Q: The target is 4a-hydroxytetrahydrobiopterin dehydratase from Oleispira antarctica: MRTINLYKELIMSCDAKKLDNLTSEDIPEGWKIKEVTGIGQLVKEFKFKNFVTAMHFSNEIAELAELHNHHPMIISEWGKVTLYWWTHTAKGVSALDIKLAQLSDELSTS

The starting minibinder is: NLSKADRRFLFRQLKNALKLEKAGKVAESERKLVETFKDLRKRDPDKAPIVDRYLAALANGTRAEQDAALKDAMAAIV

A: All structures and binding outcomes here are computed, with no measurements behind them.

Q: Binder R12 salt-bridges target E60 and hydrogen-bonds to L107's backbone. Binder E21 hydrogen-bonds to the target's M1, T3 and I4, and binder K22 touches that I4. Is R12L with E21K and K22N likely to hurt binding?

A: Yes, severely, by prediction. No reliable complex emerges. Leucine cannot form the salt bridge, and lysine cannot accept hydrogen bonds as glutamate does, so either loss may contribute.

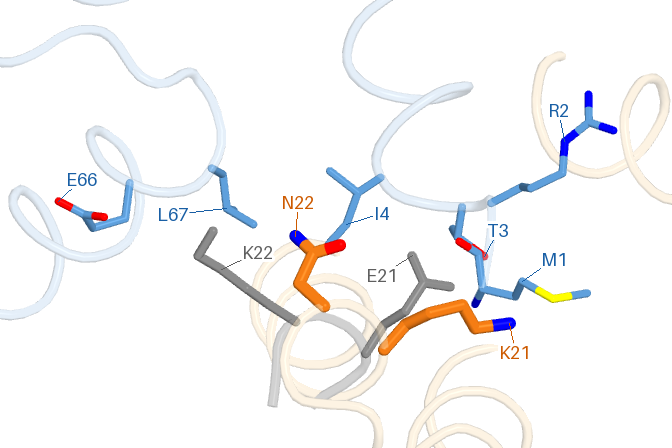
E21K and K22N overlaid on the earlier pose near target M1 to I4, with old side chains gray, new ones orange and target residues blue. In every panel, a dashed line is a polar contact in that particular model; some don't hold up in repeat predictions, and the text doesn't count them.

Q: Binder L18 touches target T3, I4, Y7 and L67, and binder L70 touches target T3 and L6. Does the L18M, L70I variant gain or lose affinity?

A: Neither; predicted affinity is about the same, so the start remains the incumbent. Methionine keeps all four partners, while isoleucine keeps only L6. Both preserve hydrophobic character and roughly the same size.

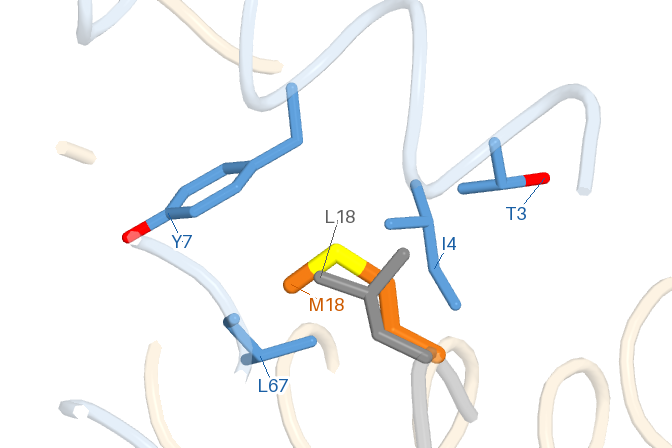
L18M with target T3, I4, Y7 and L67.

Q: Binder R8 rests against target E106, and binder K22 against target I4. True or false: R8M with K22E strengthens binding.

A: False; predicted binding is far weaker, with no dependable pose. Both mutations remove positive charge, plausibly a drawback against this glutamate-rich surface.

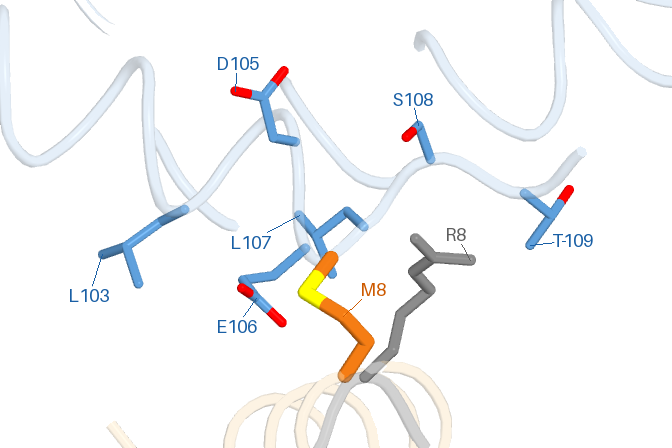
R8M overlaid on the earlier pose near target E106.

Q: Binder R7 grazes target E106, binder F11 contacts target L103, E106 and L107, and binder L18 meets the target's I4 and Y7 patch. What is your verdict on R7I, F11M and L18G?

A: A major predicted hindrance, leaving the binding mode uncertain. Glycine removes a packing side chain and tends to destabilize helices, though losing the aromatic ring or the charge could also matter.

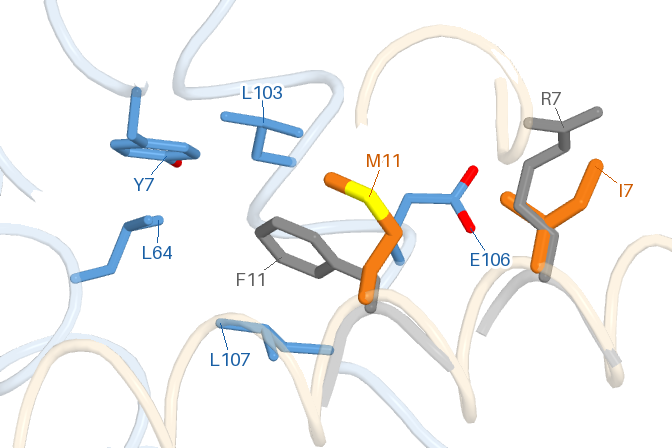
F11M and R7I overlaid on the earlier pose near target L103, E106 and L107.

Q: Is L18A with K71L likely to hurt? Binder L18 covers that same patch, and binder K71 salt-bridges target E9 and touches L10.

A: Yes, the prediction drops sharply, and no convincing complex forms. Alanine is probably too short to cover the patch, and leucine forfeits the salt bridge.

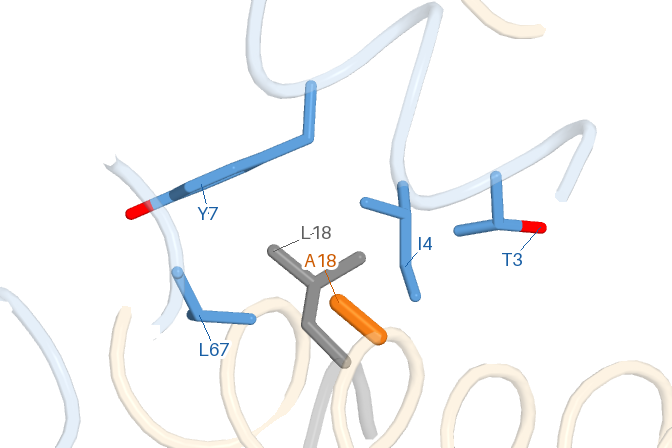
L18A with target T3, I4, Y7 and L67.

Q: Does R8Q with E21I gain or lose affinity? Binder R8 contacts target E106, and binder E21 hydrogen-bonds to the target's N-terminus.

A: It loses much of its predicted affinity and has no trustworthy pose. Glutamate suits the exposed backbone NH groups at the start of a helix, which isoleucine's side chain cannot satisfy. The lost arginine may also count.

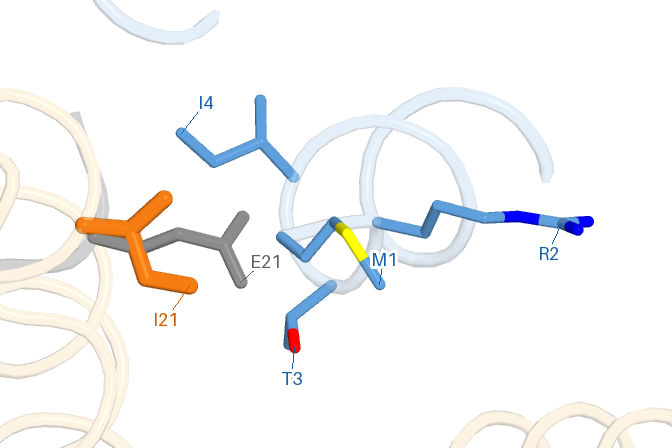
E21I overlaid on the earlier pose near target M1 to I4.

Q: Binder R12 links to target E60 and L107, and binder M74 lies against target T3, L6 and Y7. True or false: R12S with M74V strengthens binding.

A: False; modelled binding is much weaker, without a clear placement. Both replacements are shorter and probably fail to reach the old partners.

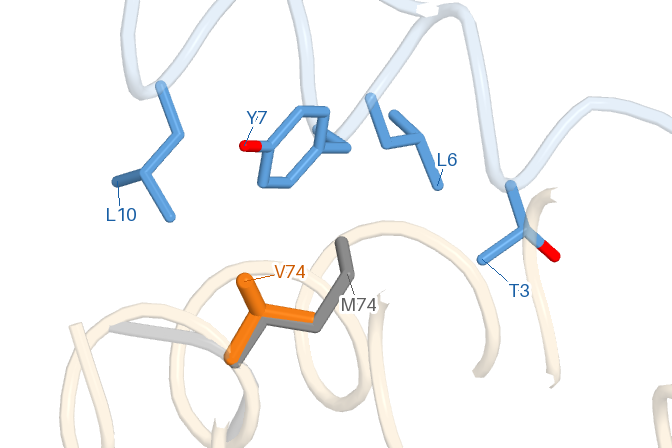
M74V overlaid on the earlier pose near target T3, L6, Y7 and L10.

Q: Binder K15 salt-bridges target E63 and touches L107, binder L18 covers the target's I4 and Y7 patch, and binder A59 has no steady contact. How do you judge K15F, L18M and A59E?

A: A large predicted help, making this the incumbent. Binder F15 packs against target E60, E63, L64, L67 and L107. Binder M18 retains target I4 and Y7, E59 stays off the interface, and binder K4 gains a salt bridge to target E29. Covering three leucines with a ring is the likeliest benefit, since L18M brought no gain earlier, but F15 is not isolated.

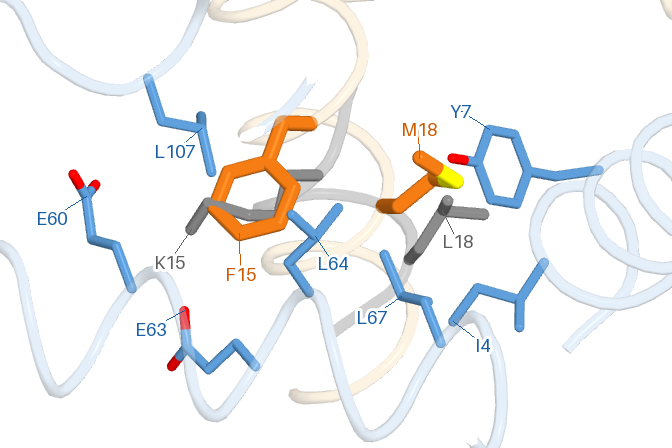
K15F and L18M with target I4, Y7, E60, E63, L64, L67 and L107.

Q: Binder F11 contacts target L103, E106 and L107, and binder A75 touches target L10. Is F11Y with A75Y likely to hurt?

A: No, it should help, and it becomes the incumbent. Binder Y11 keeps those contacts and adds packing and a hydrogen bond with target Y7, while binder Y75 stays on target L10. The new hydroxyl bond and the larger side chain at 75 could both contribute.

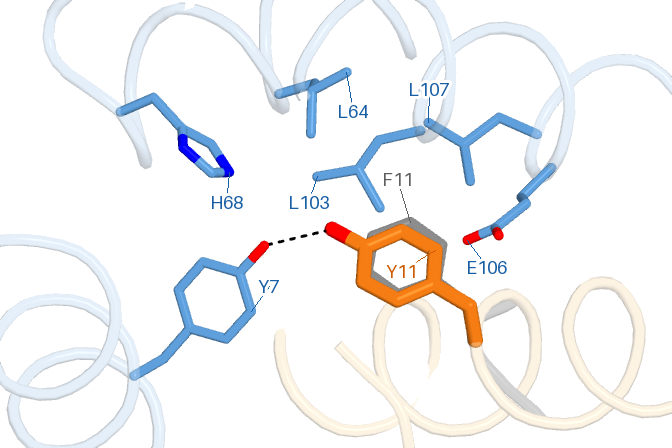
F11Y with target Y7, L103, E106 and L107.

Q: Binder F15 covers target L64, L67 and L107, and binder Y75 touches target L10. Does F15N with Y75M gain or lose affinity?

A: It loses heavily in the prediction. Binder M75 still reaches target L10, but N15 makes no lasting contact. A small polar side chain probably leaves the leucines uncovered.

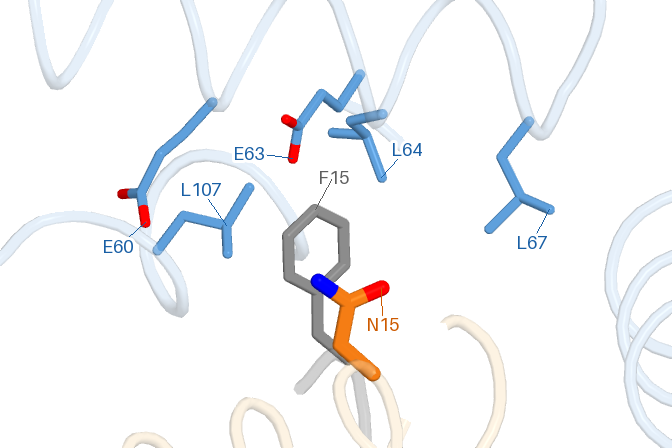
F15N with target E60, E63, L64, L67 and L107.

Q: Binder M18 now contacts target I4, Y7 and L67, and binder L33 touches target T3. True or false: M18F with L33I strengthens binding.

A: False; computed binding is far weaker. Binder F18 gains target T3 but loses L67, I33 keeps its partner, and binder L14 loses target Y7. The rigid ring may disturb neighboring packing.

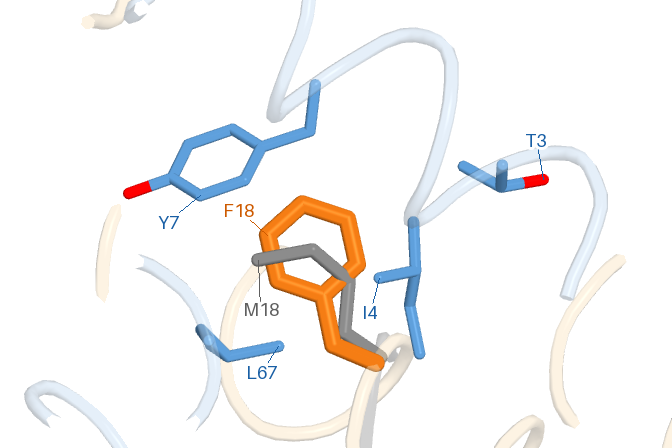
M18F with target T3, I4, Y7 and L67.

Q: And your verdict on M18F, at that same patch, with R63I? Binder R63 lies against target R2, a like charge.

A: A predicted hindrance. Binder I63 hardly reaches target R2, and F18 keeps all three partners and adds target T3. Yet binder L14 again loses target Y7, and binder E21 loses packing on target R2, as in the previous variant. This suggests phenylalanine fits poorly, though it is never changed alone.

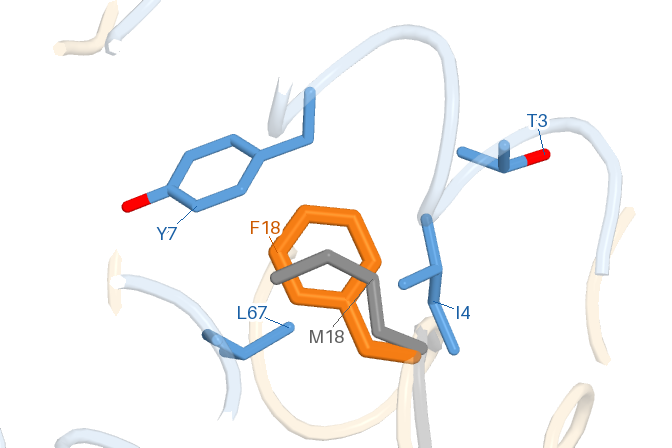
M18F with target T3, I4, Y7 and L67.

Q: Binder N16 has no steady contact, and binder L70 touches target T3 and L6. Is N16D with L70A likely to hurt?

A: No, it is predicted to help, and it takes over as incumbent. Binder D16 sits near the like-charged target E60, and A70 only brushes target L6. These contacts do not explain the gain.

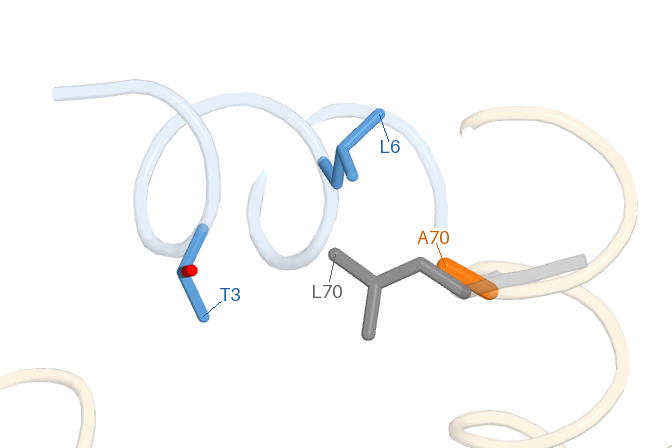
L70A with target T3 and L6.

Q: Binder R7 contacts target E106, binder E21 hydrogen-bonds to target R2, T3 and I4, and binder V78 touches target Y7 and L10. Does R7K, E21S, V78I gain or lose affinity?

A: It loses predicted affinity. Binder I78 keeps its contacts, K7 sits near the like-charged target K99, and S21 hydrogen-bonds only to target I4's backbone. The thinner network and the repulsion are both plausible causes.

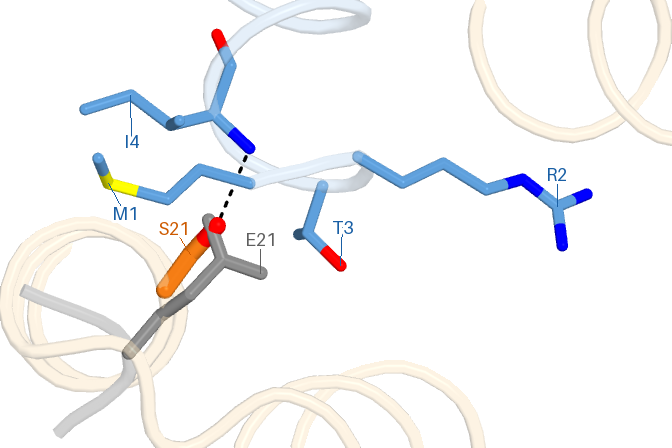
E21S with target M1, R2, T3 and I4.

Q: Binder R7 contacts target E106, and binder A70 skims target L6. True or false: R7G with A70H strengthens binding.

A: False; predicted binding weakens. Binder H70 reaches target T3 and L6, while G7 scarcely meets target E106. The added packing may not offset a lost charge and a more flexible helix.

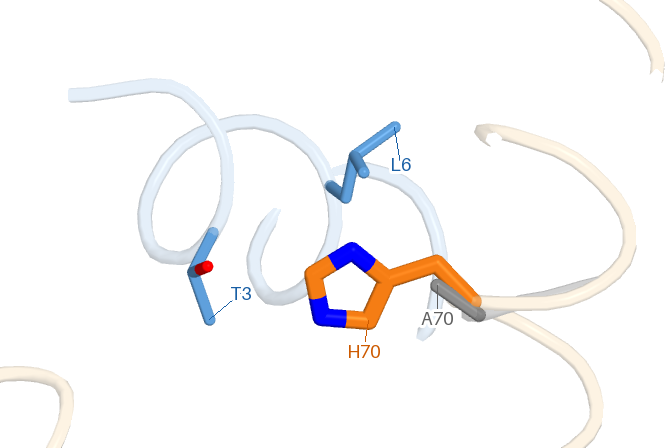
A70H with target T3 and L6.

Q: Binder K4 salt-bridges target E29, and binder F15 covers the target's three leucines. What is your verdict on K4Y with F15H?

A: A large predicted hindrance. Binder Y4 has no stable contact, and H15 keeps target E63, L64 and L107 but loses E60 and L67. The smaller, more polar ring probably suits the leucines less, and the salt bridge is gone too.

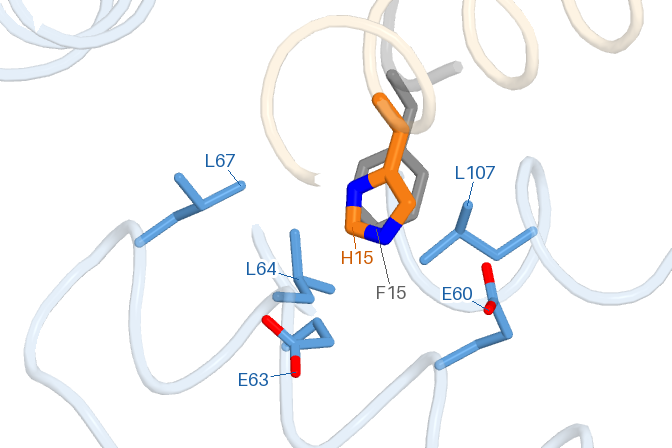
F15H with target E60, E63, L64, L67 and L107.

Q: Binder K4 pairs with target E29, binder R8 contacts target E106, and binder Y11 hydrogen-bonds to target Y7. Is K4Y with R8G and Y11F likely to hurt?

A: Yes, it likely hurts. Binder F11 keeps the packing without the hydrogen bond, while binder Y4 and G8 merely graze target D105 and E106, respectively. Any of these losses could contribute.

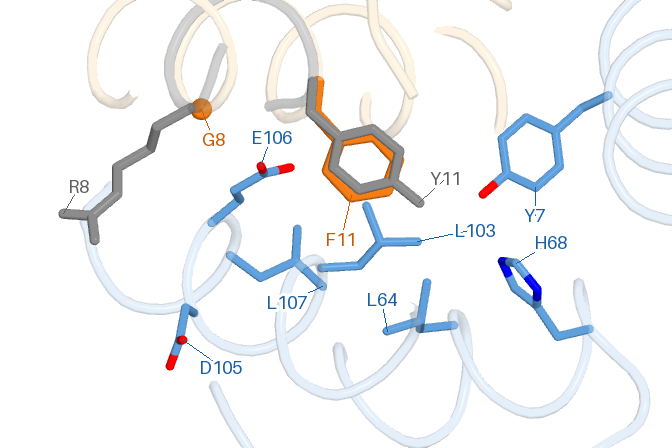
Y11F and R8G with target Y7, L103, E106 and L107.

Q: Which design comes out best?

A: The one carrying F11Y, K15F, N16D, L18M, A59E, L70A and A75Y, predicted to bind far better than the start: NLSKADRRFLYRQLFDAMKLEKAGKVAESERKLVETFKDLRKRDPDKAPIVDRYLAALENGTRAEQDAAAKDAMYAIV

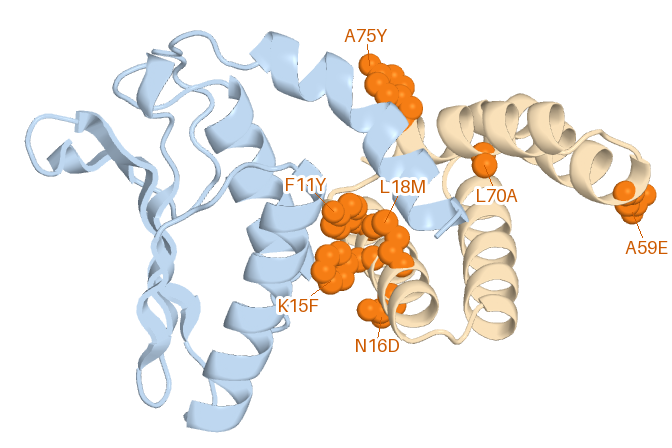
The final complex, with the target pale blue, the binder pale orange and the changed side chains as orange spheres.

Q: What does this target want from a binder?

A: The predictions favor a hydrophobic center on the binder's first helix: phenylalanine at 15 over target L64, L67 and L107, tyrosine at 11 bonding to target Y7, and methionine or leucine at 18 against target I4 and Y7. On the fourth helix and tail, binder M74, Y75 and V78 cover target L6, Y7 and L10, while position 70 can be small.

Around that center, they favor binder E21 capping the target's first helix, and positive binder residues facing target glutamates: K4 with E29, R7 and R8 with E106, R12 with E60, and K71 with E9.

They disfavor polar residues at 15, tiny or aromatic ones at 18, glycine in the first helix, and stripping out those charged partners. Because the mutations come in groups, each single-position preference remains an inference.